Biochemist: The target is an HMA domain-containing protein from Actinomycetota, with the sequence MNAKRQMKVGRETSEVTYIVLNMDSDHSETTVSDRLLANPGVDAVVVDLERKGVTVRGQHLDVLALRASIESVGYQAA
The binder is a nanobody, and it starts out as EVQLVESGGGQVETGGSLRLSCQASGSLSSLDIVAWFRQRPGKEREFVATIATSDGSTTYGSSVKGRFTISRDNAKSTVYLQMNSLKPEDTAVYYCYAQRYKSNSWGQGTQVTVSS

Backbone model:
């Protein structure tokens, strides 16, 4: 049996969560999500309107570009 | 990949104005947004302004709203940042940024220095 460690060394999926203070509608959710998904490396965006959280998942995420994407559509990332 | 070239930086006194230009290598209509960012000495790069290429809508960072204006000239494939009422804290390297689906580009930056 080959060493499973080499075959099972998992890819690290990067994840970052932003608090977006002025996000309060389904339209806001779609606009923010679409802009974030346009970034290279982003695989998924999960929005929690109740907690005002936006979680971005992917690989090789550029956290500055992601924050900038949120702010570029008029929202405030904490 | 779209290439971006900034110009128009320089030194200006407090209260003065400058206009930055960002020329893109292709049509602006092939991009989704064009934006300006800046990196102040010792700080992280931060958002300044953006323009959506589809409808021309704009957004601004809170520290520049009311003083800076982003605009475009589609015929020249150029986006501008008009900077008025400049303050020493506006001193930074200003970067042009463009995004289309799964592709983004940064310019090399242009220095703006506001003296007191």
């Amino acid at each position: 049996m080959n060493a499973k460690r080499q075959m099972k060394v998992g890819r690290e999926t990067s994840e970052v969560t932003y608090i977006v203070l002025n996000m309060d509608s389904d339209h806001s959710e779609t606009t923010v999500s679409d802009r974030l998904l346009a970034n290279p490396g982003v695989d998924a965006v999960v929005v929690d309107l109740e907690r005002k959280g936006v979680t971005v998942r992917g690989q090789h995420l550029d956290v500055l570009a992601l924050r900038a994407s949120i702010e570029s559509v008029g929202y405030q990332a904490a | 990949e779209v290439q971006l070239v900034e110009s128009g930086g320089g030194q200006v006194e407090t209260g003065g104005s400058l206009r930055l230009s960002c020329q893109a290598s292709g049509s602006l209509s092939s991009l989704d947004i064009v934006a300006w960012f800046r990196q102040r000495p010792g700080k992280e790069r931060e958002f300044v302004a953006t323009i959506a290429t589809s409808d021309g809508s704009t957004t601004y960072g809170s520290s520049v709203k009311g003083r800076f204006t982003i605009s475009r000239d589609n015929a020249k494939s150029t986006v501008y940042l008009q900077m008025n009422s400049l303050k020493p804290e506006d001193t930074a390297v200003y970067y042009c940024y463009a995004q289309r689906y799964k592709s983004n580009s940064w310019g090399q930056g242009t220095q703006v220095t506001v003296s007191s």
Every structure and every verdict on binding here is inferred from computed models; nothing has been measured. Residues are numbered sequentially along each chain. In trial 1 the change is Arg100Ala, in CDR3. Which is predicted to bind the target more strongly, the variant or the starting design?

Structural biologist: Neither; the models rate them as equivalent, so Arg100 stays in the working design. Arg100 only grazes the target's Ala38, and alanine in its place does the same. The likely reading is that arginine's long, charged side chain contributes little here, so removing it costs little.

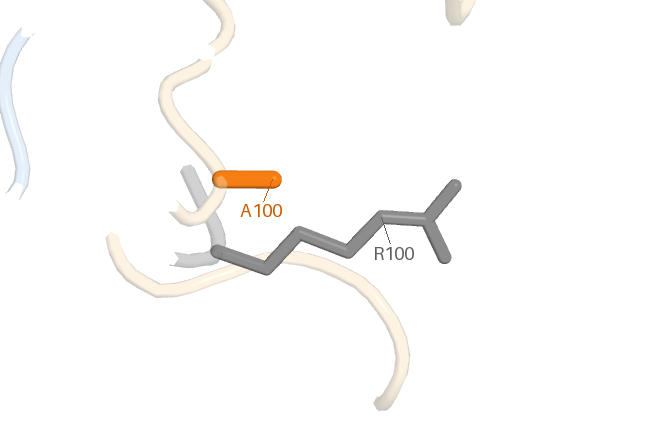
Close-up of Arg100Ala, with the old side chain in gray and the new one in orange; no target residue is close enough to be drawn. These views use one predicted model apiece and draw its polar contacts as dashes; the description keeps to bonds found in a majority of the models.

Biochemist: Trial 2 moves one residue along CDR3, with Tyr101Ile. How does the predicted affinity change?

Structural biologist: It falls, and Tyr101 is kept. In the working design, Tyr101 lies against the target's Ala38, a small nonpolar residue. With isoleucine, the model no longer places the binder on the target with confidence. Isoleucine is also hydrophobic, so greasiness alone doesn't seem to be enough. I'd infer that the broad aromatic ring matters.

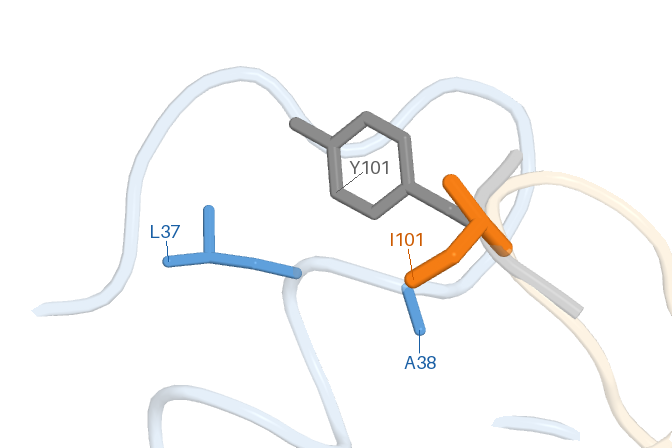
Close-up of Tyr101Ile, with the target's Leu37 and Ala38.

Biochemist: Trial 3 goes to CDR1, with Ile33His. Does that variant hold on to the target more tightly?

Structural biologist: Seemingly not; its predicted grip loosens, and Ile33 remains. Ile33 rests against the target's Arg35. Histidine leaves the complex without a reliable predicted arrangement, so there are no new contacts to read. A plausible reason is that a polar ring, which can also carry positive charge, is a poor replacement for a hydrophobic side chain beside an arginine.

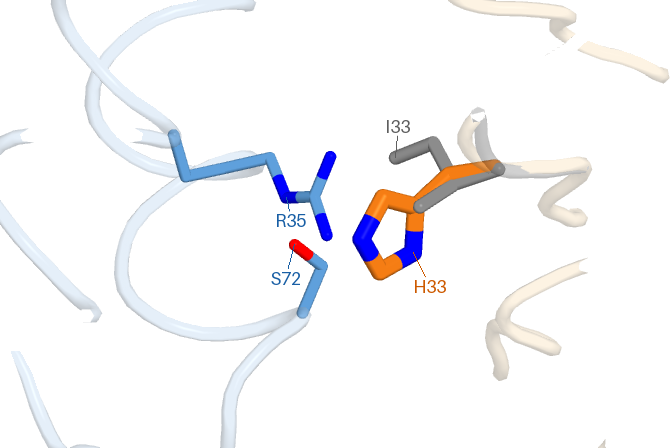
Close-up of Ile33His, the variant laid onto the earlier design's pose, with the target's Arg35 and Ser72.

Biochemist: Trial 4 is Tyr97Leu, at the start of CDR3. Which version is predicted to bind more strongly?

Structural biologist: The working design, by a large margin, so Tyr97 stays. The contacts don't prepare us for that: Tyr97 makes only slight contact with the target's Asn39. Yet with leucine the predicted placement becomes unreliable. Leucine has neither the aromatic ring nor the hydroxyl, and one of those may matter more than the contact suggests, but this trial can't say which.

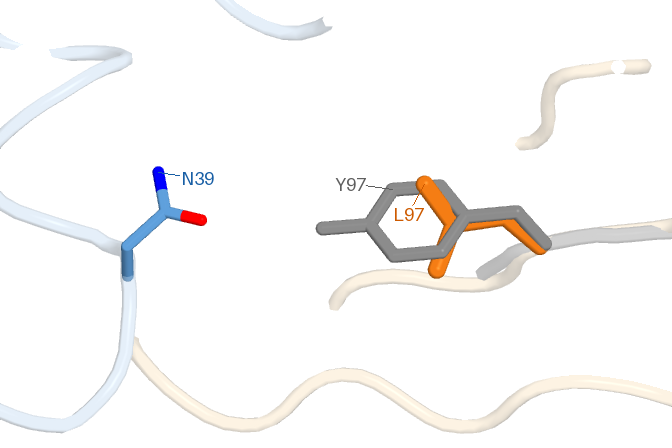
Close-up of Tyr97Leu, the variant laid onto the earlier design's pose, with the target's Asn39.

Biochemist: Trial 5 returns to position 101 with Tyr101Glu. What happens to the predicted affinity?

Structural biologist: It falls steeply, and the tyrosine is retained. The side chain that lay against the target's Ala38 is replaced by a negatively charged one, and the model loses its confident placement. Ala38 offers a charged group nothing to pair with, so the drop is unsurprising. It is also larger than the drop for isoleucine, which at least is nonpolar.

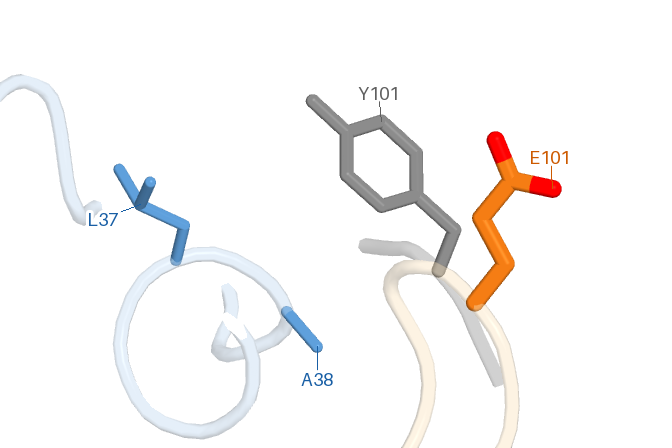
Close-up of Tyr101Glu, with the target's Leu37 and Ala38.

Biochemist: Trial 6 is Thr50Ser, in CDR2. Does the variant hold the target more tightly?

Structural biologist: Seemingly yes; it is predicted to bind more strongly, so Ser50 joins the working design. Thr50 rests against the target's Ser72. Ser50 keeps that contact, and its side chain also hydrogen-bonds to the backbone of Ser72. Serine is threonine without a methyl group, and I'd infer that the smaller side chain suits this spot better. The hydrogen bond comes with the gain, but it needn't be the whole cause.

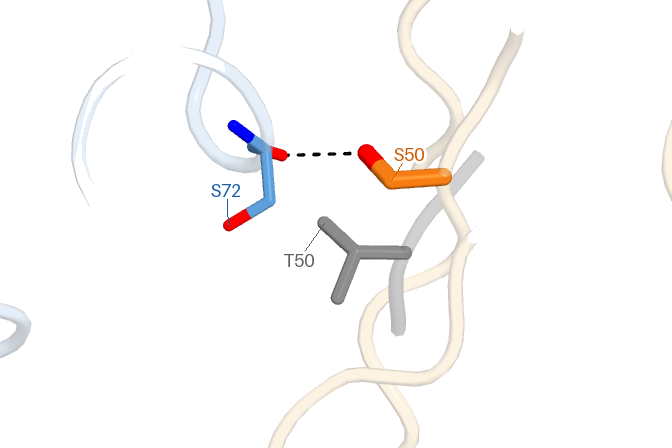
Close-up of Thr50Ser, with the target's Ser72.

Biochemist: With Ser50 in place, trial 7 is Asn104Gln, near the end of CDR3. Which is predicted to be the stronger binder?

Structural biologist: The working design, so Asn104 stays. In it, Asn104 hydrogen-bonds to the target's Asn39 and lies against Pro40. Glutamine keeps both contacts in the model, so the contact list doesn't explain the loss. The two side chains carry the same amide, but glutamine is longer, and that extra length may be what costs it.

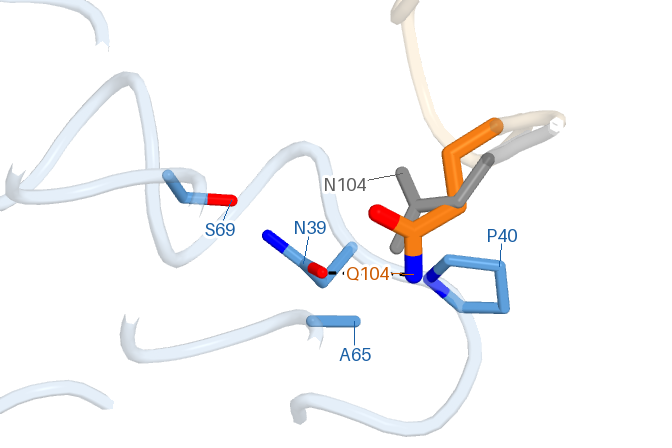
Close-up of Asn104Gln, with the target's Asn39, Pro40, Ala65 and Ser69.

Biochemist: Trial 8 is Tyr101Phe, which removes only a hydroxyl. What does it do to the predicted affinity?

Structural biologist: It holds steady, and the working design keeps its tyrosine. Phe101 still lies against the target's Ala38. Elsewhere, Asn104 no longer rests on the target's Pro40, without a visible penalty. The ring survives and the hydroxyl doesn't, so the hydroxyl probably contributes little. That fits the isoleucine and glutamate results, where the ring was lost.

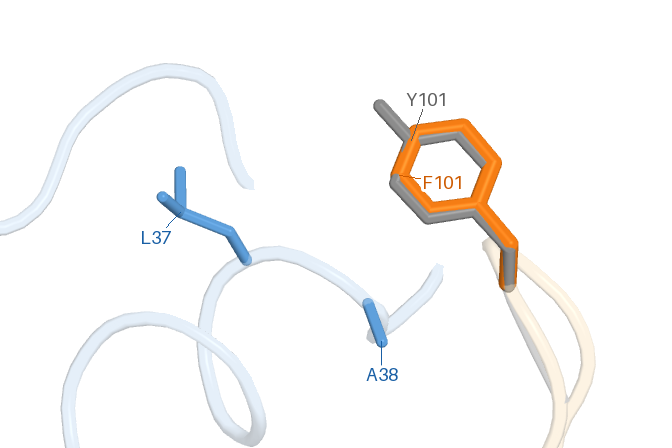
Close-up of Tyr101Phe, with the target's Leu37 and Ala38.

Biochemist: Trial 9 goes back to position 100, this time with Arg100Gly. Is the variant's grip predicted to be tighter?

Structural biologist: Seemingly yes, and Gly100 is carried forward. Position 100 itself still does no more than brush the target's Ala38. The differences lie nearby: Tyr97's side chain gains a hydrogen bond to the backbone of the target's Ala65, while Tyr101 loses its close packing on Ala38 and Lys102 loses a hydrogen bond to the backbone of Asn39. Alanine brought no gain here, so shedding the arginine isn't the explanation. Glycine's extra backbone flexibility may let the loop settle differently, though that is a guess.

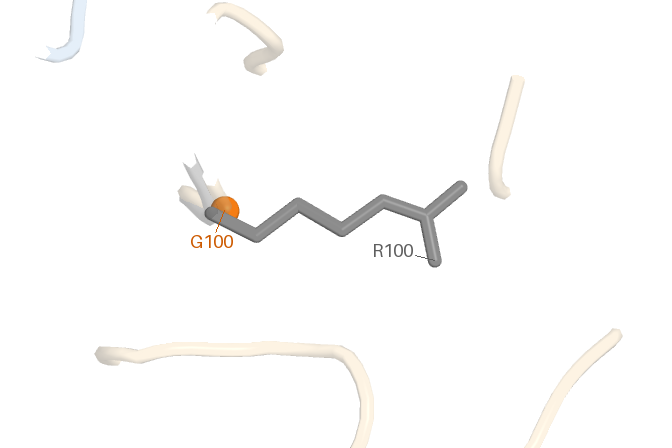
Close-up of Arg100Gly; no target residue is close enough to be drawn.

Biochemist: Now trial 10, with Ser50 and Gly100 both in place: Lys102Phe, also in CDR3. Which one do the models favor?

Structural biologist: The working design, by a wide margin, so Lys102 stays. Its side chain hydrogen-bonds to the backbone of the target's Leu37 and Val42, and its own backbone hydrogen-bonds to the backbone of Ala38. With phenylalanine, no trustworthy placement is left. A phenylalanine side chain can't make those hydrogen bonds, which is the likeliest reason for the collapse.

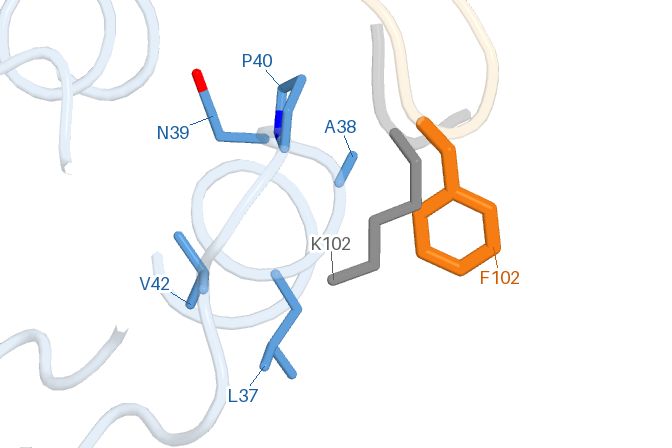
Close-up of Lys102Phe, with the target's Leu37, Ala38, Asn39, Pro40 and Val42.

Biochemist: Trial 11 tries Lys102Arg at the same position. How does the predicted affinity respond?

Structural biologist: It stays level, and the lysine is kept. Arg102 reproduces the whole set: side-chain hydrogen bonds to the backbone of the target's Leu37 and Val42, and the backbone pairing with Ala38. Both side chains are long, positively charged and able to donate hydrogen bonds, so it makes sense that either would serve.

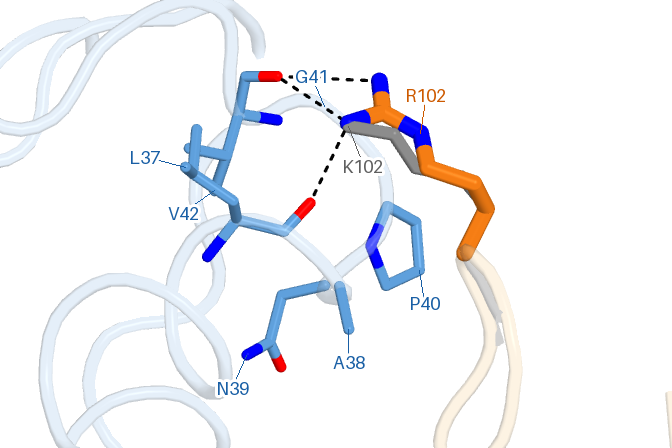
Close-up of Lys102Arg, with the target's Leu37, Ala38, Asn39, Pro40, Gly41 and Val42.

Biochemist: Trial 12 is Asn104Gly, which takes the side chain away altogether. Does the binder hold on more tightly?

Structural biologist: Seemingly not; the predicted grip weakens, and Asn104 remains. The hydrogen bond to the target's Asn39 disappears, and only a faint touch on Pro40 is left. Tyr97 also loses its hydrogen bond to the backbone of Ala65. Glycine has no side chain with which to replace the amide's contacts, which probably accounts for at least part of the loss.

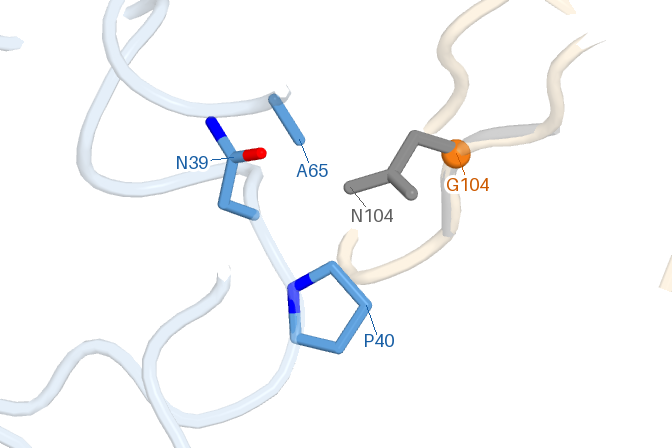
Close-up of Asn104Gly, with the target's Asn39, Pro40 and Ala65.

Biochemist: Trial 13 revisits CDR2 with Ser50Leu. Which is predicted to bind more strongly?

Structural biologist: The working design, and by a lot, so Ser50 is kept. Ser50 lies against the target's Ser72 and hydrogen-bonds to its backbone through the side chain. Leucine is bulkier and can't form that bond, and the predicted complex loses its definition. Size, lost polarity or both could be responsible.

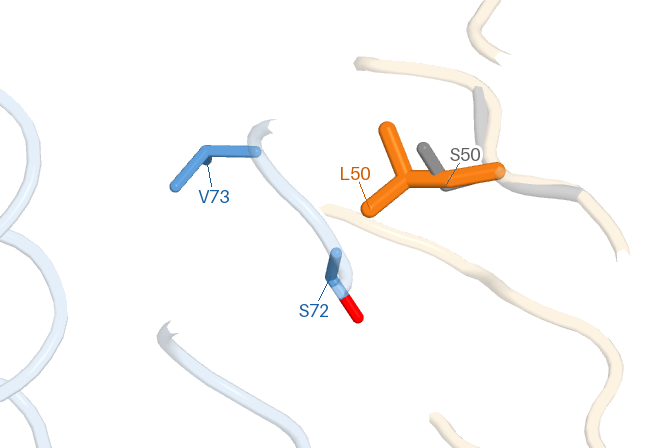
Close-up of Ser50Leu, the variant laid onto the earlier design's pose, with the target's Ser72 and Val73.

Biochemist: Trial 14 is Gly100Leu. What is the effect on predicted affinity?

Structural biologist: A large fall, so Gly100 stays. The contacts don't explain it: leucine grazes the target's Ala38 just as glycine does. Bulk alone is a weak explanation too, since the starting design tolerated arginine here. Leucine does give up glycine's flexibility, which may be part of the answer.

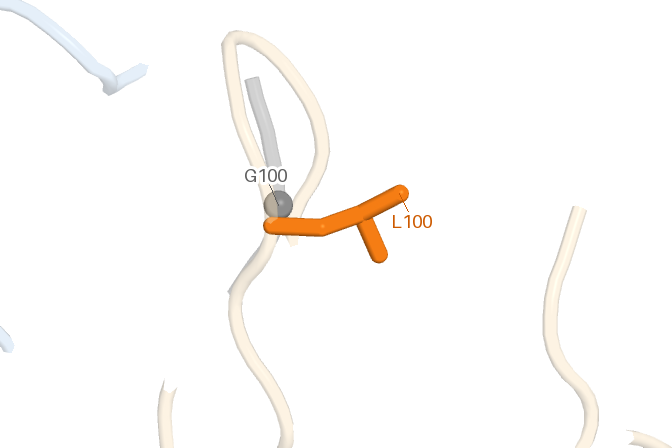
Close-up of Gly100Leu; no target residue is close enough to be drawn.

Biochemist: Trial 15 is Thr59Ile, at the far end of CDR2. Is the hold predicted to be tighter?

Structural biologist: Seemingly yes, so Ile59 enters the working design. Thr59 has only marginal contact with the target's Ser72 and Gly74. Ile59 settles against Val73 and Gly74 instead. A larger, fully hydrophobic side chain beside a valine is a sensible match, and that is my inference for the gain.

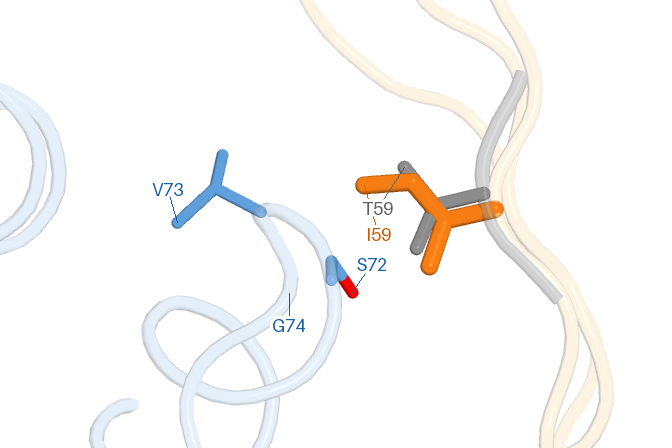
Close-up of Thr59Ile, with the target's Ser72, Val73 and Gly74.

Biochemist: Trial 16 puts the original residue back at position 50, as Ser50Thr, now alongside Gly100 and Ile59. Which version comes out ahead?

Structural biologist: The working design, by a large predicted margin, so Ser50 stays. Thr50 keeps both the packing on the target's Ser72 and the side-chain hydrogen bond to its backbone, so that bond can't be what separates the two. The losses are elsewhere: Ile33 comes away from Arg35 and Ser72, and Tyr97 loses its hydrogen bond to the backbone of Ala65. The extra methyl may crowd this tight spot.

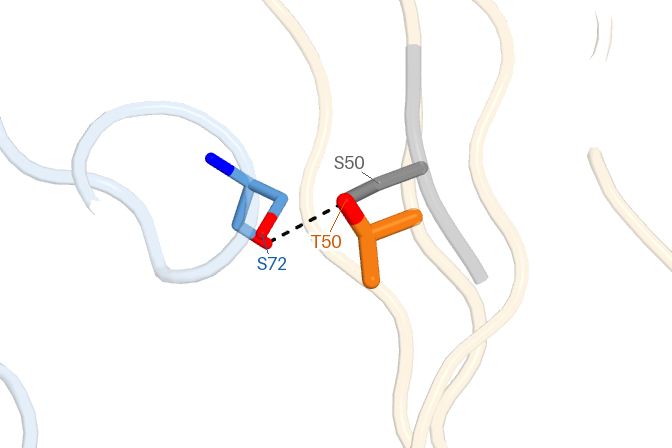
Close-up of Ser50Thr, with the target's Ser72.

Biochemist: Trial 17 is Tyr101Trp. Does the predicted affinity move?

Structural biologist: No, it holds steady, and Tyr101 is kept. In the working design Tyr101 barely reaches the target's Ala38, whereas Trp101 lies firmly against it. That added contact brings no predicted benefit. Tryptophan is aromatic as well, so the result fits a position that accepts any of the flat rings tried.

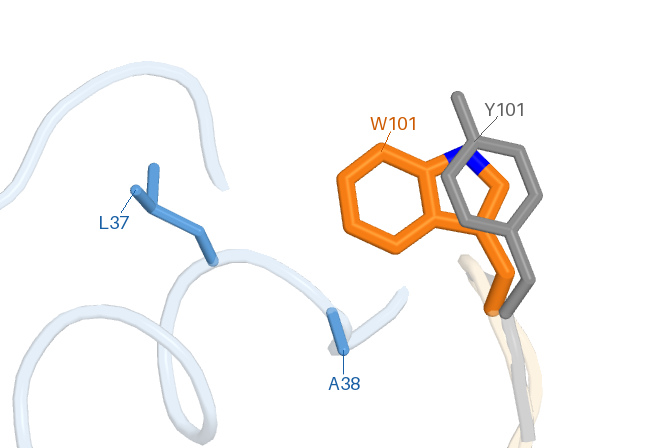
Close-up of Tyr101Trp, with the target's Leu37 and Ala38.

Biochemist: So which design is the overall best, and how does it compare with the start?

Structural biologist: It is the one carrying Thr50Ser, Arg100Gly and Thr59Ile, and it is predicted to bind far more strongly than the starting design. Its sequence is EVQLVESGGGQVETGGSLRLSCQASGSLSSLDIVAWFRQRPGKEREFVASIATSDGSTIYGSSVKGRFTISRDNAKSTVYLQMNSLKPEDTAVYYCYAQGYKSNSWGQGTQVTVSS

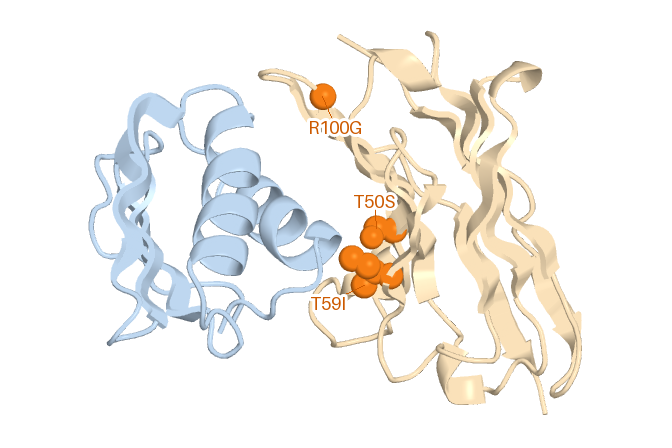
The whole final complex, with the target in pale blue, the binder in pale orange, and the side chains that differ from the start as orange spheres.

Biochemist: What does this target want from a binder, then?

Structural biologist: The predictions favor a CDR3 that hydrogen-bonds along the target's Leu37 to Val42 stretch. Position 102 needs a long, positively charged side chain, lysine or arginine, and not phenylalanine. Position 104 favors asparagine, whose amide meets Asn39 and Pro40; glutamine and glycine both do worse. Position 101 wants an aromatic ring, not isoleucine or glutamate. Tyr97 should stay, since leucine is costly, though the reason is unclear. Position 100 favors glycine, tolerates arginine or alanine less well, and suffers with leucine.

Biochemist: And the other two loops?

Structural biologist: Around the target's Ser72 to Gly74, the predictions favor a small serine at position 50, with threonine and leucine both worse, and a hydrophobic isoleucine at 59 against Val73. In CDR1, Ile33 beside Arg35 is better left hydrophobic than changed to histidine. In the final model, Asp32 also forms a salt bridge with Arg35, and Gln99 hydrogen-bonds to that same arginine, but neither was varied, so their importance is untested even by prediction. What to avoid is bulk at 50, charge at 101, and anything at 102 that can't hydrogen-bond.